Scientist: The target is a DUF861 domain-containing protein from Arthrobacter.

Target sequence: MSAVESAGVDSRTNLTAGRGRDIAAVQLDHHPVAPAQNGGGAPTTGVQPLGWLADTELGVWELSAGTMYDVEVDEVFVVTAGRGLLIIEALPELPEQRTELYPGVVVRLSEGMRTTWIITEALRKFYVLPRAPRVTTENPGVES

Starting minibinder: QSEAEKAALWAQLRALAESFEIPIPEPIRPGRPLSNRELHSLRRNTDPEKYEKFMEIYDKAMQ

In silico complex, binder last:
């Protein structure tokens, strides 16, 4: 049995096969959103990757109360705590979307969507997104 | 800021990212701002001093 696992995410925080993890208990280090993303209230975000499933990254993200503007990447998420409104700017093939956020809501985001997050209770989500290619060239034969 | 000044800021960001070996998954260019997720990844994977320098220029480019 090979225990060759990638070290791309802090192994202390990765989901271990066969063990459950309480998403609400995951510790997140928050930082102010970038000035251009601050739509009011100087909200903060925290992200904790929890490892991979195949070609996807899994993890937890949180946004404090306030308004944030963002440009999205491909992602699916489920809200696990909090409340707010997600506005997705209209695109040529998609009219503007407005989705109330509360625990249990699932949303699919596509790369390039411009979003506004209006958060009234700190919003936590469990996410799944495409794994970014690693910027490492390891020795031949090393498995990621 | 003029178009030329904006272009210079974005070229500066690309050069800085390469010079600092900042791990950026997508080419840095106007019209594709870094997402909150990408900024977190950059913070996590980049020396704090280099990250702060990058963000100083980035915030100007985004004005």
């Amino acid at each position: 049995m090979s225990a060759v696992e990638s070290a791309g995410v802090d192994s202390r925080t990765n989901l271990t096969a066969g063990r459950g993890r309480d998403i609400a208990a995951v510790q997140l280090d928050h930082h102010p959103v970038a000035p251009a993303q601050n739509g009011g209230g100087a909200p903060t975000t925290g992200v904790q990757p929890l490892g991979w499933l195949a070609d996807t990254e899994l993890g937890v993200w949180e946004l404090s109360a306030g308004t944030m503007y963002d440009v999205e990447v491909d992602e699916v998420f489920v809200v696990t705590a909090g409340r707010g409104l997600l506005i997705i700017e209209a695109l040529p093939e998609l009219p503007e979307q407005r989705t109330e956020l509360y625990p249990g809501v699932v949303v699919r985001l596509s790369e390039g969507m411009r979003t506004t997050w209006i958060i009234t209770e700190a919003l936590r989500k469990f996410y799944v997104l495409p794994r970014a290619p690693r910027v490492t060239t390891e020795n031949p034969g090393v498995e990621s | 800021q003029s178009e030329a000044e904006k272009a210079a800021l974005w070229a500066q960001l690309r050069a800085l990212a390469e010079s600092f070996e900042i791990p950026i998954p997508e080419p840095i260019r106007p019209g594709r701002p870094l997402s909150n997720r990408e900024l977190h990844s950059l913070r996590r994977n980049t020396d704090p001093e280099k990250y702060e320098k990058f963000m100083e220029i980035y915030d100007k480019a985004m004005q």

Colleague: All structures and changes in binding here are computed, and none is confirmed by measurement.

Scientist: What happens with His40 to Trp, in the binder's second helix?

Colleague: It is predicted to be very harmful. His40 hydrogen-bonds to target Thr45 and lies against the strand from Thr45 to Val47. With Trp, no reliable binding position emerges, perhaps because the larger ring cannot fit there.

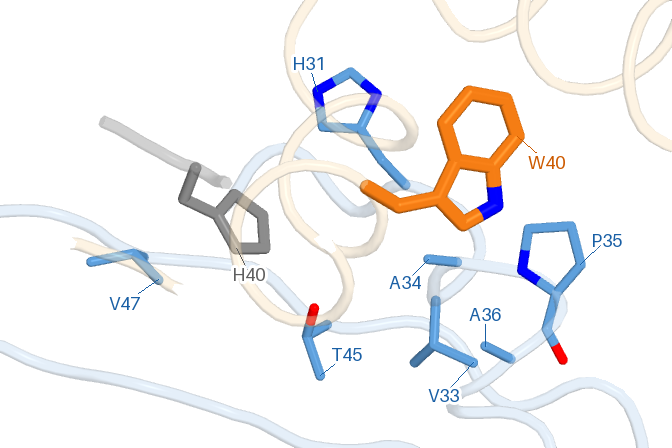
His40 to Trp near target Thr45 and Val47, with the old side chain gray, the new one orange and target residues blue. Throughout, dashed lines are the polar contacts of just the one model drawn; the text follows the consensus of the predictions, so the two can differ.

Scientist: And Tyr51 to Phe, in the third helix?

Colleague: The ranking hardly moves. Neither ring keeps contact with the target, so the hydroxyl seems unimportant to the interface. The parent stays.

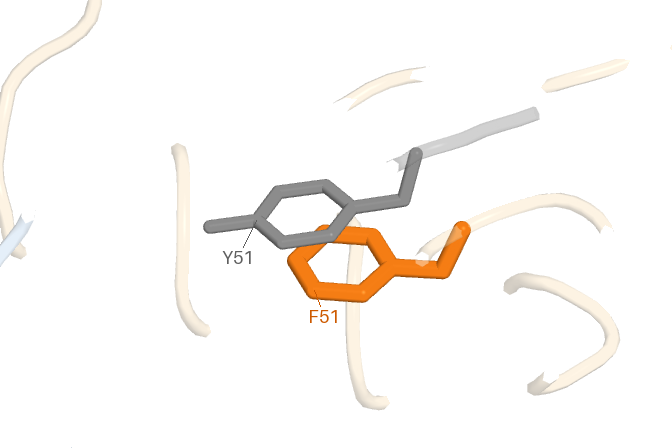
Tyr51 to Phe, with no target residue close enough to draw.

Scientist: What about Arg37 to Val, in the second helix?

Colleague: The modelled interface deteriorates sharply. Arg37 forms a salt bridge with target Glu75 and rests on Tyr127 and Leu129, though it lies near the like-charged Lys125. Val, short and nonpolar, cannot pair with Glu75, and meets target Val47 in a different pose.

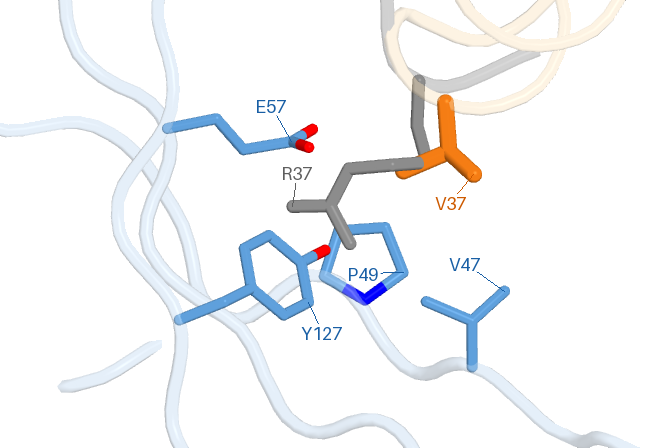
Arg37 to Val, with target Val47, Pro49, Glu57 and Tyr127.

Scientist: Suppose we combine Glu26 to Gln, Asn36 to Leu, Arg37 to Lys and His40 to Ser.

Colleague: That ranks lower, and the binder docks differently. Lys37 keeps the bridge to target Glu75, but Leu36 gives up Asn's hydrogen bonds to target Thr45 and Trp61 and lands by Trp52 and Leu129. Ser40 leaves target Thr45 for Val73, while position 26 stays unengaged. Keeping the salt bridge appears insufficient to hold the pose.

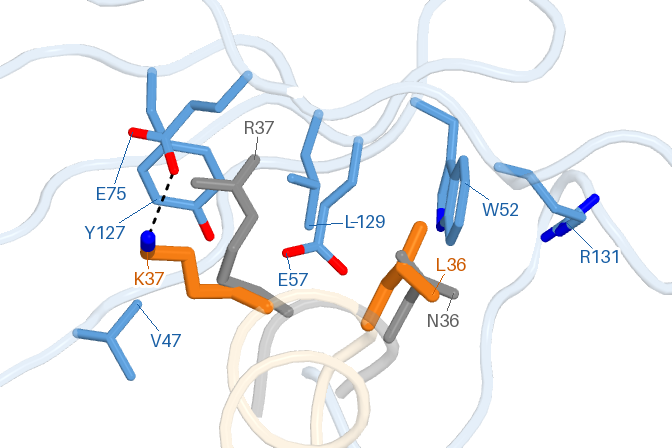
Arg37 to Lys and Asn36 to Leu, with target Trp52, Glu75, Tyr127 and Leu129.

Scientist: How about Glu26 to Asp, Asn36 to Gln, Arg44 to Glu and Asp59 to Thr?

Colleague: These are predicted to destabilize the complex severely, leaving its arrangement uncertain. They disturb Asn36's hydrogen bonding along with the binder's contacts from Arg44 to target Pro49 and from Asp59 to target Pro35. I cannot separate their effects.

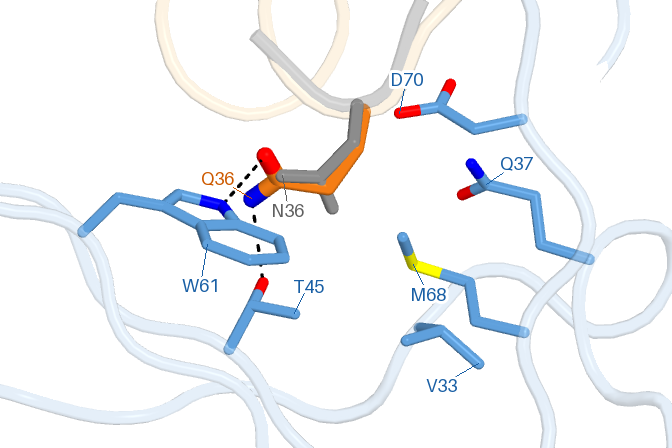
Asn36 to Gln, with target Gln37, Thr45, Trp61 and Asp70.

Scientist: Next is Pro23 to Ala, Arg43 to Asn, Arg44 to His and Asp59 to Glu.

Colleague: The variant ranks lower. Ala23 picks up target Pro133 and Glu59 keeps Pro35, but Asn43 only grazes target His31, and His44 loses Pro49. The arginines' reach may matter at this end of the second helix.

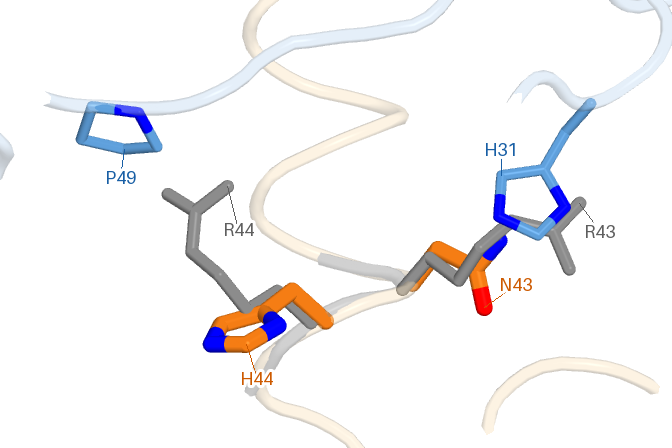
Arg44 to His and Arg43 to Asn, with target His31 and Pro49.

Scientist: What do Asn36 to Tyr, Arg37 to Tyr, Leu39 to Gln and Arg44 to Ile do?

Colleague: Together they are predicted to be harmful, and the pose changes. Binder Tyr36 moves to target Trp52, and Tyr37 hydrogen-bonds to target Trp61 but loses Glu75. Gln39 bonds to target Arg134, and Ile44 trades target Pro49 for Val73. The new contacts apparently do not compensate for the old ones.

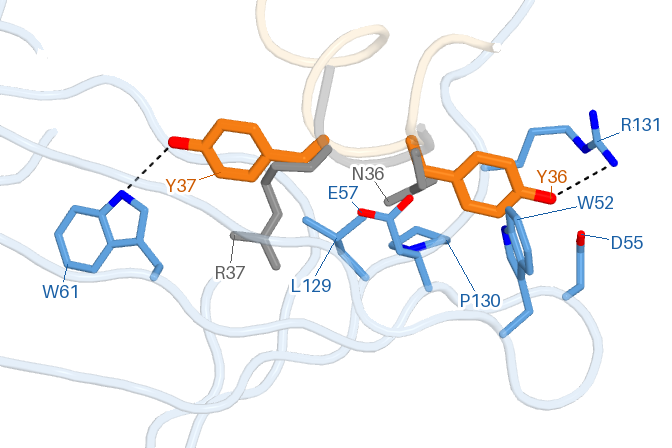
Asn36 to Tyr and Arg37 to Tyr, with target Trp52, Glu57, Trp61 and Leu129.

Scientist: And Ala17 to Tyr, in the first helix?

Colleague: It is predicted to be harmless, with no gain either. Neither residue engages the target, and we still have the starting design as parent.

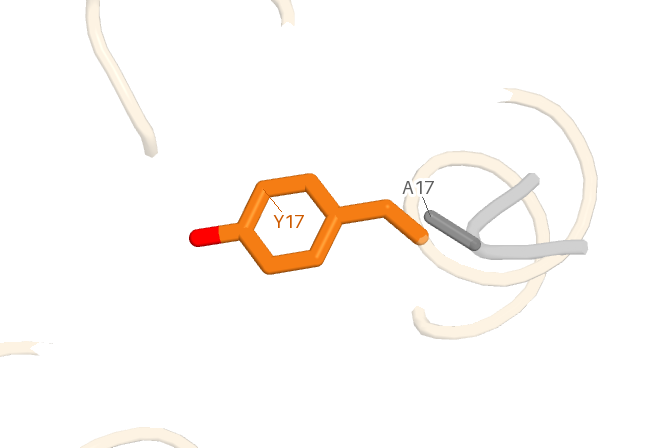
Ala17 to Tyr, with no target residue in drawing range.

Scientist: What about Arg32 to Phe, in the loop before the second helix?

Colleague: The modelled interface is about as good as before. Arg32 only brushes target Glu111 in this parent, so little is lost when Phe makes no lasting contact. We keep Arg.

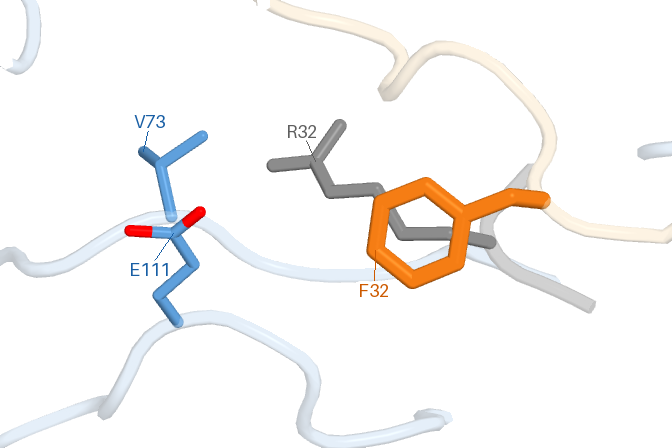
Arg32 to Phe, with target Val73 and Glu111.

Scientist: Now take Glu26 to Arg, Arg37 to His, His40 to Gln and Lys53 to Arg.

Colleague: The modelled interface improves, and this becomes the parent. Binder His37 hydrogen-bonds to target Glu75 and Lys125, keeps Tyr127 and Leu129, and adds Trp61. Histidine can be neutral and both donate and accept hydrogen bonds, which plausibly relieves the repulsion from Lys125. Gln40 retains target Thr45 and bonds to Val47's backbone. Arg26 just skims target Glu111, and position 53 remains free.

Elsewhere, binder Arg32 settles against target Val71 and bonds to Glu72's backbone, while Asn36 gains a bond to target Gln37 but packs no longer against Thr45. No single replacement can take the credit.

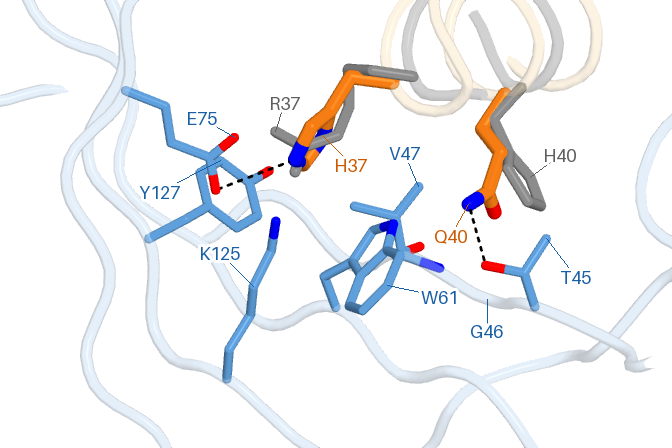
Arg37 to His and His40 to Gln, with target Thr45, Val47, Trp61, Glu75 and Lys125.

Scientist: From there, what about Arg32 to Tyr, His37 to Lys, Gln40 to Leu and Arg43 to Leu?

Colleague: They rank far lower, with no dependable pose. Arg32's salt bridge to target Glu111 cannot survive, and the leucines cannot reproduce the side-chain hydrogen bonds to target Thr45 and His31. Lys37 would also put positive charge back near target Lys125. Any of these could contribute.

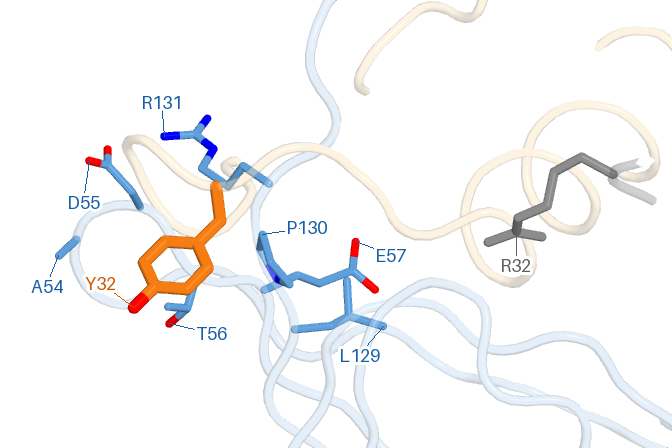
Arg32 to Tyr, with target Asp55, Glu57, Leu129 and Arg131.

Scientist: And Arg26 to Leu, Arg29 to Gln, Arg32 to Ser and Arg44 to Val?

Colleague: That set is predicted to be very harmful. The binder repositions, with all three altered loop residues out of contact and Val44 leaving target Pro49 for Val71, Val73 and Glu111. Stripping positive charge from a loop beside acidic target residues is a possible cause.

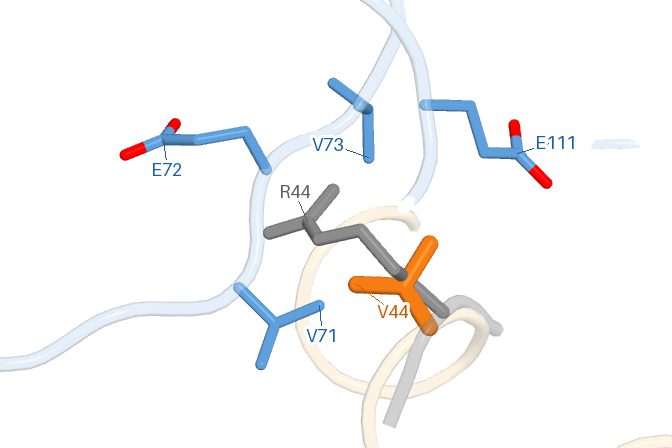
Arg44 to Val, with target Val71, Glu72, Val73 and Glu111.

Scientist: What does Asn36 to Gln do alone?

Colleague: It is predicted to destabilize the complex. Gln keeps the bonds to target Gln37 and Asp70 but loses those to Thr45 and Trp61. Binder His37 also lets go of target Lys125, and binder Gln40 slips off Gly46 and switches its Thr45 bond to the backbone. The amide is the same, so the extra methylene seems to misplace it and unsettle its neighbours.

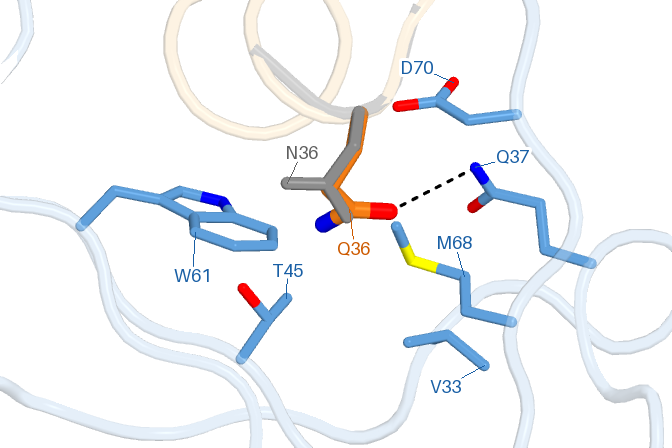
Asn36 to Gln, with target Gln37, Thr45, Trp61, Met68 and Asp70.

Scientist: How about Ser19 to Glu, in the first helix?

Colleague: This is predicted to be helpful, and it is carried into the parent. Neither residue holds a target contact, so the contacts offer no explanation.

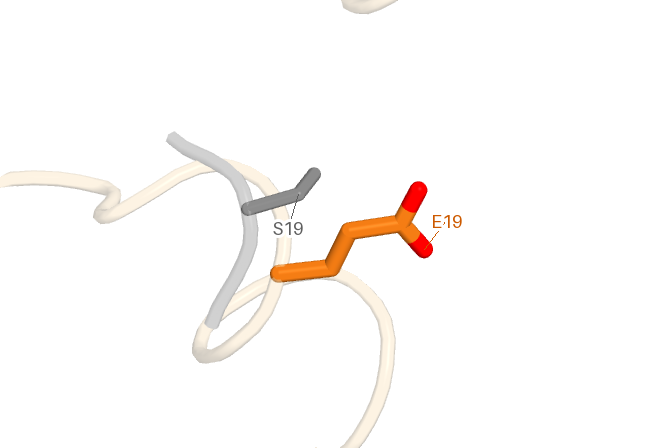
Ser19 to Glu, with no target residue near enough to show.

Scientist: What happens with Gly31 to Tyr, Ser35 to Arg, Glu38 to Trp and Met55 to Val?

Colleague: The modelled interface deteriorates drastically, and no convincing pose remains. In the parent, Gly31's backbone bonds to target Arg114, Ser35 sits near target Asp70, Glu38 rests on target Val73, and Met55 grazes target Ala34. Added bulk at 31, 35 and 38 may crowd the site.

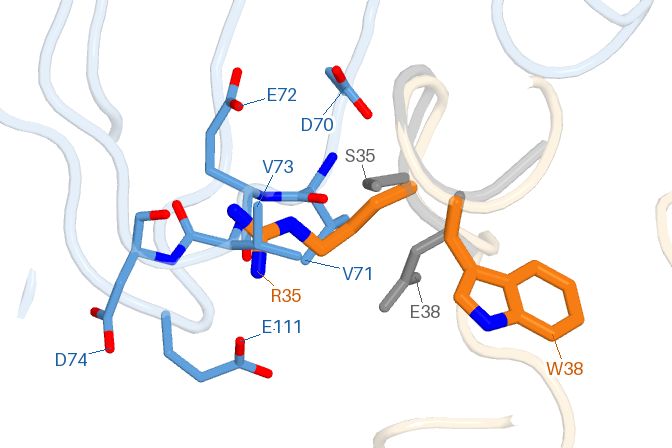
Ser35 to Arg and Glu38 to Trp, with target Asp70, Val71, Val73 and Glu111.

Scientist: And Asp59 to Asn, in the third helix?

Colleague: It ranks level with the parent, which we keep. Both side chains lie against target Pro35, suggesting that this contact does not need a charge.

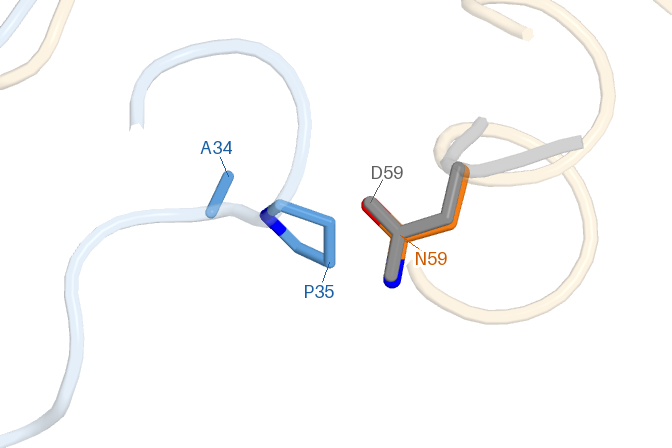
Asp59 to Asn, with target Ala34 and Pro35.

Scientist: Consider Arg26 to Gln, Arg32 to Glu, Glu38 to Ala and Arg43 to Thr.

Colleague: The combination ranks much lower, and the pose shifts. Glu32 loses Arg's hold on target Val71, Glu72 and Glu111, perhaps through repulsion, and Gln26 makes only glancing contact. Ala38 drops target Val73, and Thr43 touches target His31 without the hydrogen bond. Even the unchanged binder His37 loses target Trp61 and Glu75.

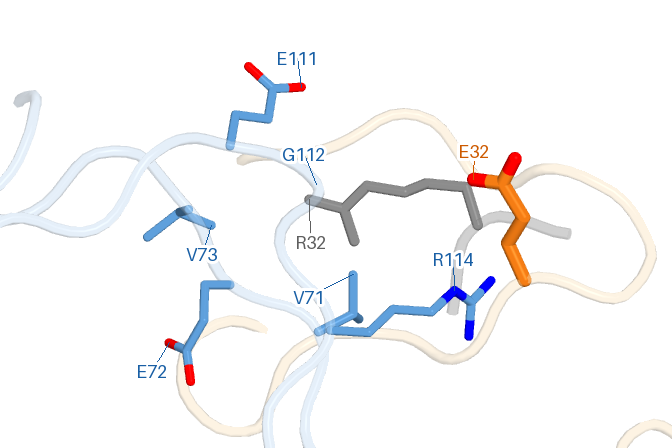
Arg32 to Glu, with target Val71, Glu72, Glu111 and Arg114.

Scientist: What about Arg32 to His, Leu34 to Thr, Asn36 to Tyr and Gln40 to Glu?

Colleague: They are predicted to destabilize the complex greatly, and the binder cannot be placed reliably. Leu34 has little target contact to lose, but the other replacements shorten the partner of target Glu111, put a large ring by target Trp61, and remove the donor to target Val47's backbone. Their individual shares are unknown.

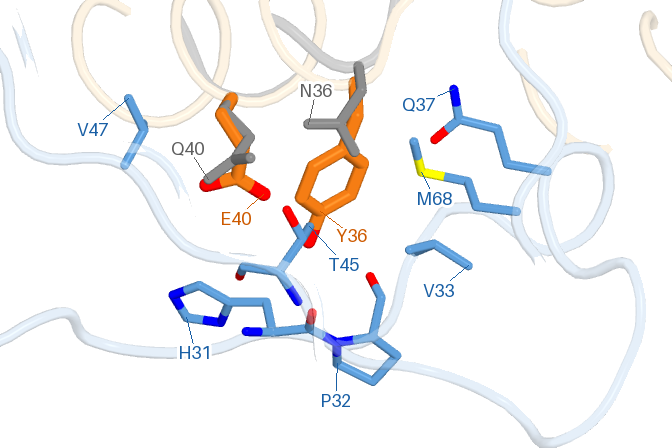
Asn36 to Tyr and Gln40 to Glu, with target Gln37, Thr45, Val47 and Met68.

Scientist: Which design comes out best overall?

Colleague: The one carrying Ser19 to Glu, Glu26 to Arg, Arg37 to His, His40 to Gln and Lys53 to Arg. It ranks far higher than the start, with a confidently predicted interface.

Final sequence: QSEAEKAALWAQLRALAEEFEIPIPRPIRPGRPLSNHELQSLRRNTDPEKYERFMEIYDKAMQ

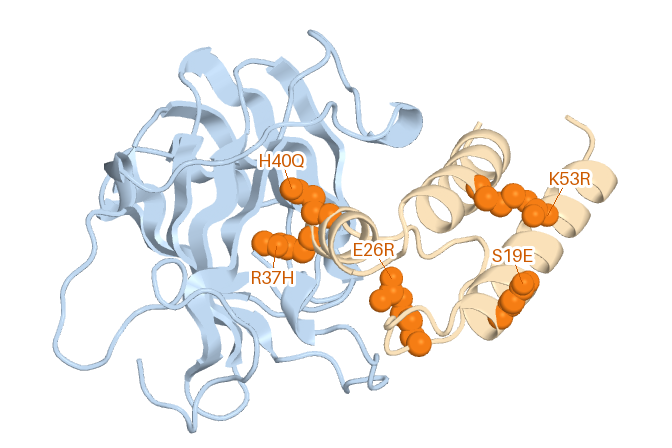
The final complex, with the target pale blue, the binder pale orange and side chains that differ from the start as orange spheres.

Scientist: So what does this target want from a binder?

Colleague: The predictions favor precisely sized polar side chains on the second helix. Binder position 36 suits the short amide of Asn, bonding to target Gln37, Thr45 and Trp61. At 37, His reaches both target Glu75 and Lys125 while lying on Trp61, Tyr127 and Leu129. At 40, Gln follows the target strand from Thr45 to Val47, though it and His37 are only assessed as part of a group.

Around that core, the favored binder has Gly31 by target Arg114, Arg32 by Glu111, Glu38 on Val73, and long arginines at 43 and 44 against His31 and Pro49. That evidence is less direct, and Arg32 is dispensable in the starting design. The predictions argue against lengthening 36, a small nonpolar residue at 37 or a bulky ring at 40, and more tentatively against crowding the loop or removing its positive charge.